Engineer: What is the target, and where does the binder sit?

Analyst: It is a response regulator aspartate phosphatase from the Bacillus cereus group, possibly just one domain. The site is a helical surface mixing nonpolar and polar side chains. Every structure and binding effect here is a model's prediction, not an experimental finding.

Engineer: The target sequence is MSEFLSEKHQKVYALRNMIEVYIELKDWKNVNKVMNEAFHFLSIYDVPIAHVQLYGLKAKIFNIRGDYYEYEKNMQKAIEVGVEKKQHRLVAELSYELGNFYNENRSYKLSAKYFKISAENKMD

The starting 65-residue minibinder is MKKITPKEYSDYLKSEAKKAKNSSEFIARMLDFFFEYGFESESDYREFIKLFAKALRKLQKKEEK

Computed backbone of the complex, before any changes:
């Protein structure tokens, strides 16, 4: 069952892949355009994995562009959505990354919080 | 969905980049690829995205002339 994706799910994954390509090109206009299309699609069709991944990509874009406040905000949103949609692997990965971010910025209480969330989601 | 190996996606990218007359056609051809294939690992996926971007940039530079 889980190994057979619907045609709808495949479309949003294709859009996600194109966002990744445009990020590599630093083509922020097309990143924004495709991101809007992908979120519009997700407003109609529930694709939990892609939903979490798109918030993660928003954070990545802000990180590349030096907006660390928005990076932090969007990483927290990605984790929140991931917890809500029970995407444990993604929550573990995103929380580990955010924990490292806080550790590198000497925010040790927040770093410990997200490392704990990461470990908890690896255990099921 | 069929899993694709590094040789297969590299060969596919090279072929489609040569066939495509412009960046829009290249994107359209590669979107069909995403519908049909998956990657064996995250590492393969990341490499593919970089190769895709490089090929697309090359086509875009031709269009700017």
């Amino acid at each position: 069952m889980s190994e057979f994706l619907s045609e709808k799910h495949q479309k949003v994954y294709a859009l996600r892949n194109m966002i990744e390509v445009y990020i590599e090109l630093k083509d922020w206009k097309n990143v924004n355009k495709v991101m809007n299309e992908a979120f519009h699609f997700l407003s109609i069709y529930d694709v939990p994995i892609a939903h979490v991944q798109l918030y993660g990509l928003k954070a990545k874009i802000f990180n590349i562009r030096g907006d660390y406040y928005e990076y932090e905000k969007n990483m927290q949103k990605a984790i929140e959505v991931g917890v809500e949609k029970k995407q444990h692997r993604l929550v573990a990965e995103l929380s580990y990354e955010l924990g490292n971010f806080y550790n590198e910025n000497r925010s040790y209480k927040l770093s410990a919080k997200y490392f704990k969330i990461s470990a908890e989601n690896k255990m099921d | 969905m069929k899993k694709i190996t590094p040789k297969e996606y590299s060969d596919y990218l090279k072929s489609e980049a040569k066939k495509a007359k412009n960046s829009s056609e290249f994107i359209a051809r590669m979107l069909d690829f995403f519908f049909e294939y998956g990657f064996e690992s995250e590492s393969d996926y990341r490499e593919f995205i970089k190769l895709f971007a490089k090929a697309l940039r090359k086509l875009q530079k031709k269009e700017e002339k």

Take L31I/R46Q/A53G. Binder L31, in helix 2, packs on target M18. In helix 3, R46 forms a salt bridge with target E20, and A53 touches E24 and L25. Would the complex be more or less stable?

Analyst: Far less stable, by prediction, with no reliable pose. Losing the salt bridge or loosening the helix with glycine could each contribute.

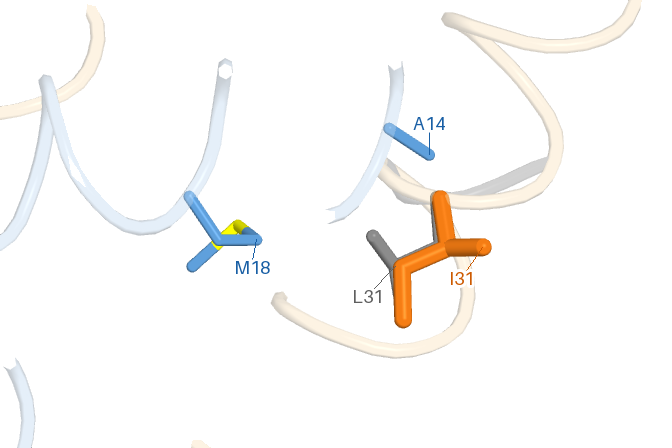
L31I laid onto the earlier pose near A14 and M18, with the old side chain gray, the new one orange and target residues blue. Only one of the repeated predictions is pictured each time, with dashes for its possible hydrogen bonds; the text follows the consensus of the predictions, so the two can differ.

Engineer: In I27V/Y45R, I27 of helix 2 rests on target M18, and Y45 of helix 3 hydrogen-bonds to N17. Is predicted binding lower or higher?

Analyst: Higher, so this becomes the running best. R45 keeps the hydrogen bond, lies against target R16 despite their like charges, and takes over the E20 salt bridge from binder R46. V27 only grazes the target, while binder F34 gains M18 and V21. Arginine's reach and charge plausibly help, though neither replacement is isolated.

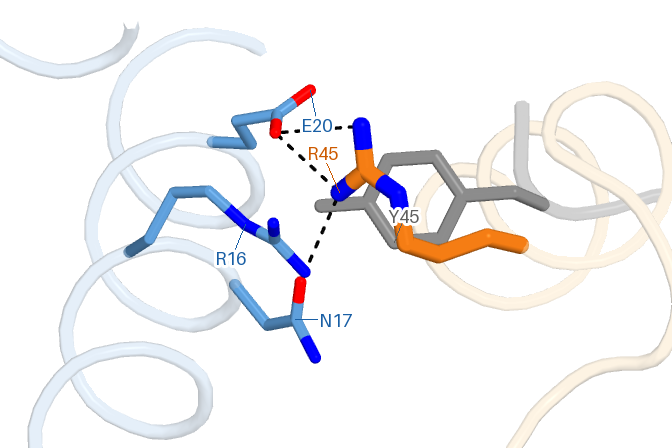
Y45R with target R16, N17 and E20.

Engineer: Next is F35W/K50L/R57Q. F35 contacts target E7, Q10 and K11, K50 grazes E24, and R57 lies on L25. Would this mutant improve our hit?

Analyst: No, it is a predicted setback. L50 packs on target E24 and Q57 keeps L25, but W35 holds only Q10. Tryptophan may fit poorly, and removing positive charges near E24 may also cost something.

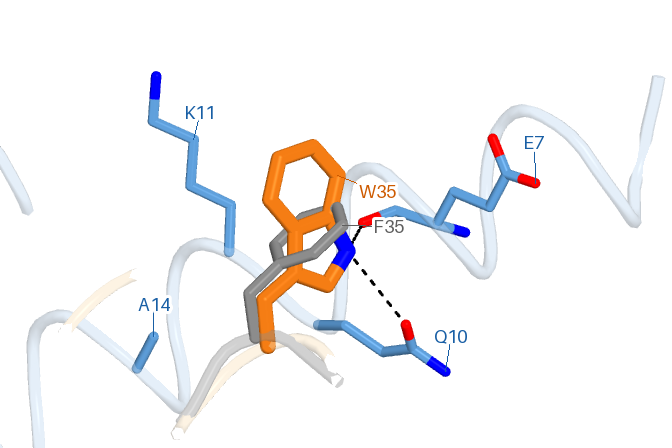
F35W with target E7, Q10, K11 and A14.

Engineer: For E36Q/Q60R, binder E36 has no lasting contact and Q60 brushes target L25. Is the pair deleterious?

Analyst: No, it is predicted to be neutral, and the running best stays. Q36 remains unengaged. R60 gains a salt bridge to target D27, but binder F34 loses V21. An exposed charge pair at the rim may be worth little.

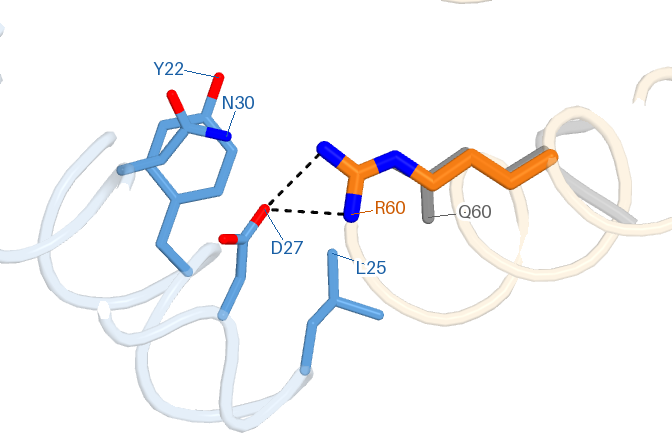
Q60R with target Y22, L25, D27 and N30.

Engineer: R45K/I49F changes the arginine that engages target R16, N17 and E20, and the isoleucine against N17, E20 and V21. Would that mature affinity?

Analyst: No, predicted affinity erodes sharply, and no dependable pose emerges. Lysine keeps the charge but offers less hydrogen bonding, and phenylalanine may crowd the middle of the interface.

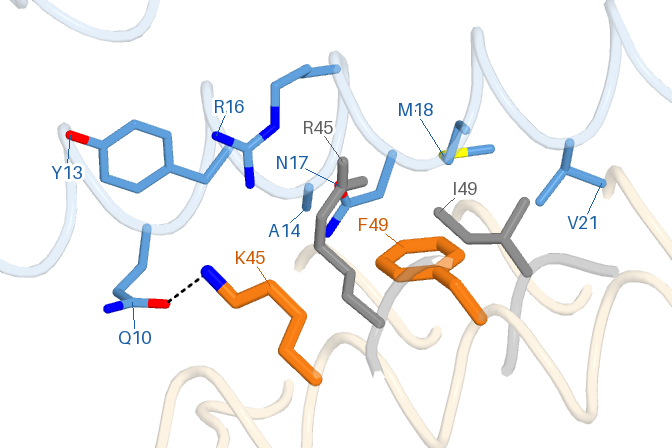
I49F and R45K with target residues including R16, N17 and V21.

Engineer: R45N/F52I/L56F alters that arginine again, plus F52, on target M18 and V21, and L56, on L25. What happens to the complex's stability?

Analyst: It is predicted to fall greatly, leaving the placement uncertain. Asparagine is short and uncharged, and the other replacements reshape the nonpolar face, so any could be responsible.

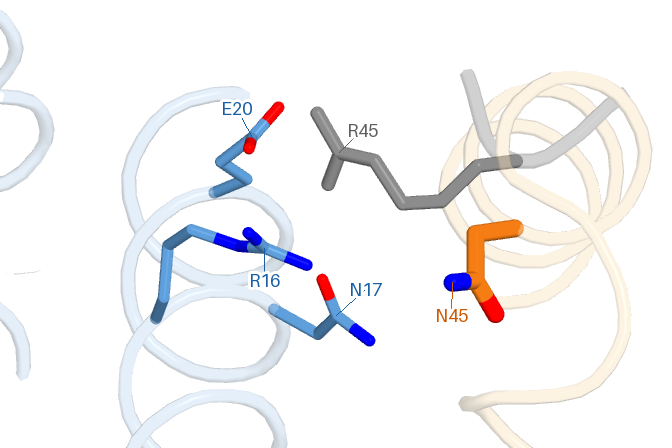
R45N with target R16, N17 and E20.

Engineer: In F39Y/Q60D, the binder's loop residue F39 skims target N17, and Q60 skims L25. Does binding go up or down?

Analyst: Down, in the model. Y39 hydrogen-bonds to target R16, but D60 has no stable contact and binder F34 loses V21. Aspartate may be unwelcome near target D27.

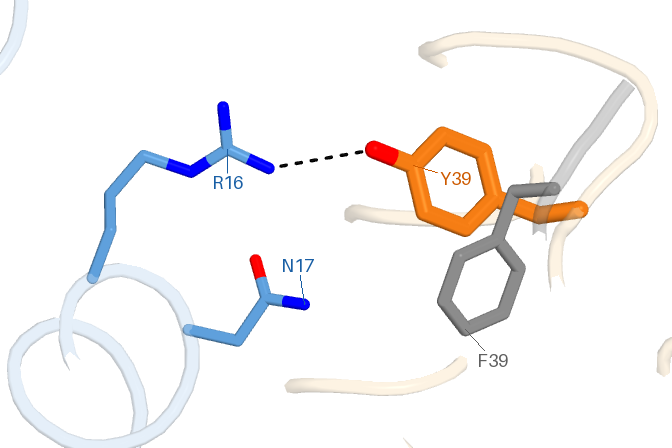
F39Y with target R16 and N17.

Engineer: F52W/A53R enlarges the residues facing target M18 and V21, and E24 and L25, respectively. Would it improve on the running best?

Analyst: No, the prediction is a large setback with no trustworthy pose. The helices probably approach too closely here for so much bulk.

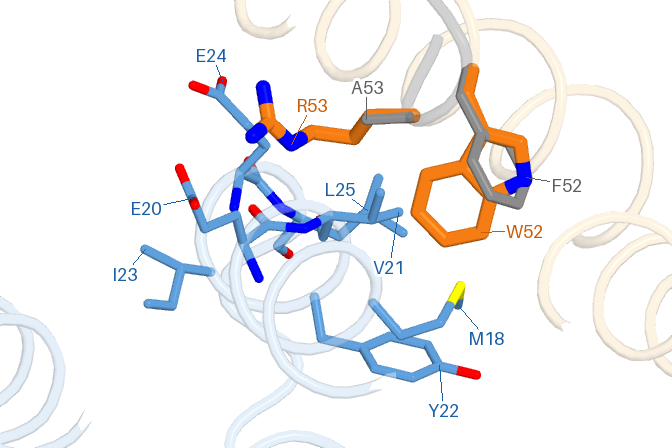
A53R and F52W laid onto the earlier pose, near target M18, V21, E24 and L25.

Engineer: Consider F34A/R46M/I49L. F34 covers target A14, N17, M18 and V21, R46 now has no steady partner, and I49 meets N17, E20 and V21. Does this harm binding?

Analyst: Yes, it is predicted to be severely deleterious. L49 keeps the same partners and M46 grazes target E20, while A34 merely brushes N17. Losing the ring's broad packing is the likeliest cause.

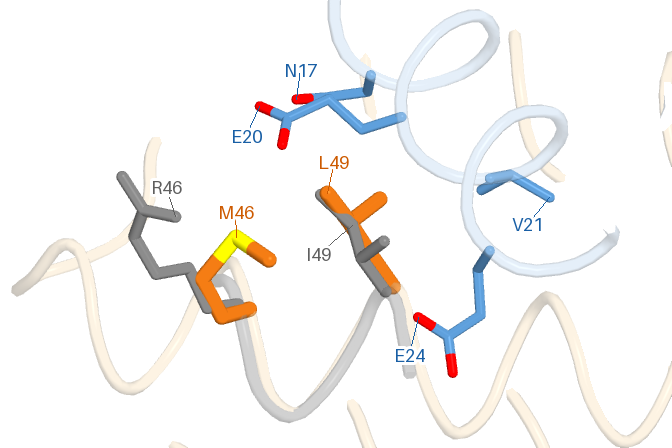
I49L and R46M with target N17, E20, V21 and E24.

Engineer: In T5S/L31H/F35L, T5 is an unengaged loop residue, L31 sits on target M18, and F35 on E7, Q10 and K11. Is this affinity-maturing?

Analyst: Yes, predicted affinity matures, and this becomes the running best. S5 stays unengaged, H31 lightly touches target A14, L15 and M18, and L35 packs on K11 and A14. Binder F34 loses V21 but gains a backbone hydrogen bond to Q10. The smaller leucine may let helix 2 settle better.

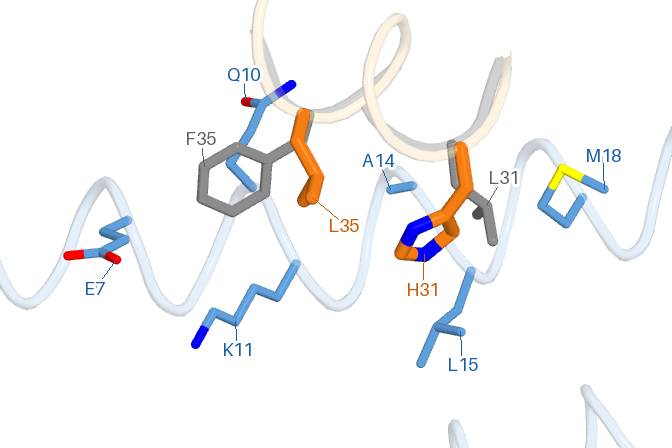
F35L and L31H with target residues including Q10, K11, A14 and M18.

Engineer: D11K/H31L changes a helix 1 residue without steady contact and the histidine skimming target A14, L15 and M18. Is the complex more or less stable?

Analyst: About equally stable, as modelled, so it is not kept. Binder K11 stays unengaged, and L31 packs on target A14. Histidine therefore seems unnecessary for the previous gain.

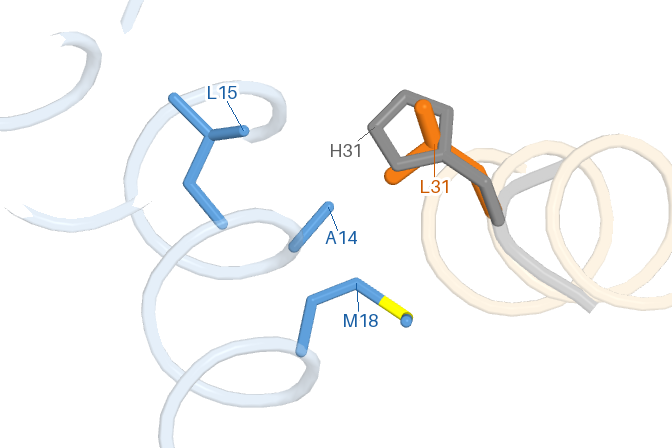
H31L with target A14, L15 and M18.

Engineer: With A53K/L56K, lysines replace the alanine against target E24 and L25 and the leucine on L25. Is binding lower or higher?

Analyst: Much lower, by prediction, with no convincing pose. Long, charged side chains probably suit the nonpolar patch around target L25 poorly.

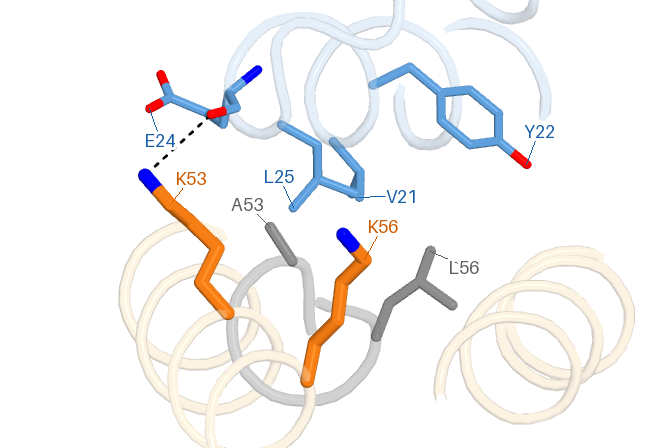
A53K and L56K with target V21, Y22, E24 and L25.

Engineer: A53K/L56Q replaces those same residues over target E24 and L25, with glutamine at 56. Is our hit improved?

Analyst: No, it is a large predicted setback. K53 forms a salt bridge with target E24 and Q56 touches L25, but binder I49 loses N17 and V21, and F34 loses its hydrogen bond. Lysine may wedge the helices apart.

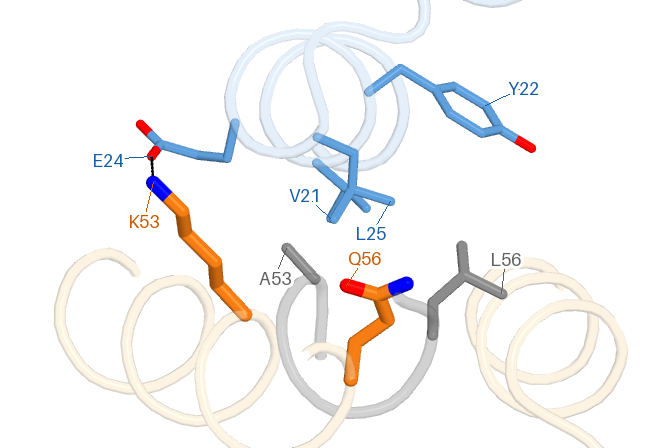
A53K and L56Q with target V21, Y22, E24 and L25.

Engineer: Now F34W/R45S/F52R. F34 spans target Q10, A14, N17 and M18, R45 engages R16, N17 and E20, and F52 covers M18 and V21. Is it deleterious?

Analyst: Yes, strongly so in the prediction, and the pose is unresolved. It enlarges one ring, removes the salt bridge and puts charge against nonpolar residues, so the causes cannot be separated.

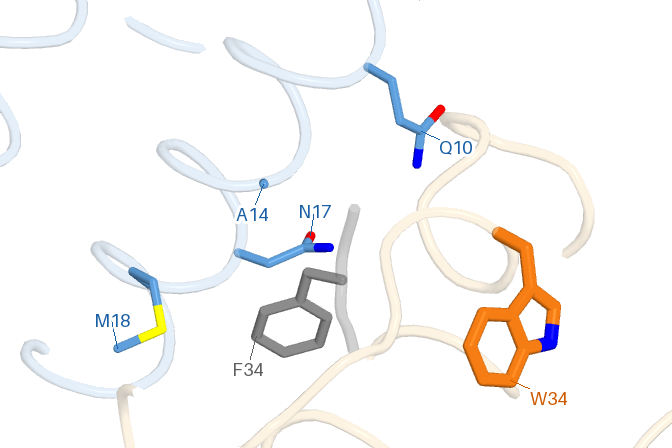
F34W laid onto the earlier pose, near target Q10, A14, N17 and M18.

Engineer: A53I/L56I puts isoleucines where alanine meets target E24 and L25 and leucine meets L25. Does affinity mature?

Analyst: No, it is expected to erode. I53 adds target V21 and I56 keeps L25, but binder I49 loses E20, F52 loses M18 and R57 loses L25. Even nonpolar bulk seems to displace its neighbors.

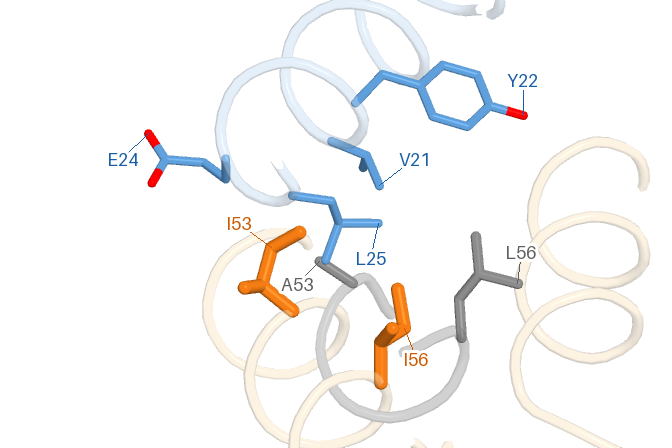
A53I and L56I with target V21, Y22, E24 and L25.

Engineer: In F34Y/F39A, F34 lies on target A14, N17 and M18 with its backbone bonded to Q10, and F39 grazes N17. Is the complex more or less stable?

Analyst: Less stable, by prediction. The pose shifts, neither new residue holds a contact, and binder L35 loses K11 and A14. The added hydroxyl may not fit, or F39 may have supported the loop.

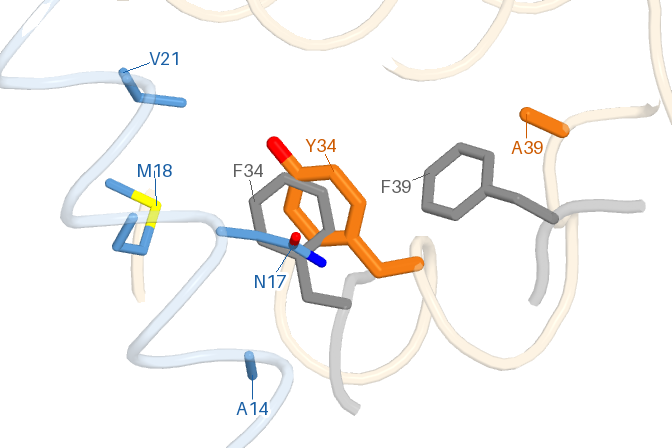
F34Y and F39A with target A14, N17, M18 and V21.

Engineer: Which design is best overall?

Analyst: The one carrying I27V/Y45R and T5S/L31H/F35L. It is predicted to bind far better than the start, with a confidently modelled interface.

Its sequence is MKKISPKEYSDYLKSEAKKAKNSSEFVARMHDFFLEYGFESESDRREFIKLFAKALRKLQKKEEK

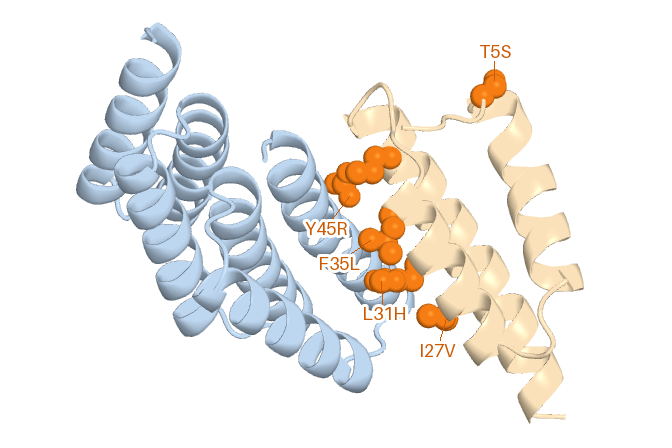
The final complex, with the target pale blue, the binder pale orange and side chains changed from the start as orange spheres.

Engineer: What does this target want from a binder?

Analyst: The predictions favor a close-fitting nonpolar face: binder F34 over target A14, N17 and M18, L35 on K11 and A14, I49 and F52 around V21, and a small A53 beside L56 and R57 at L25. They also favor arginine at binder position 45, reaching target N17 and E20. Position 31 appears to accept leucine or histidine.

Because the replacements come in groups, these preferences are inferences. The predictions argue against bulk at binder position 53, polar side chains at 56, and replacing F34, R45 or F52. New salt bridges or hydrogen bonds at the rim bring no predicted gain in mutants that also lose central packing.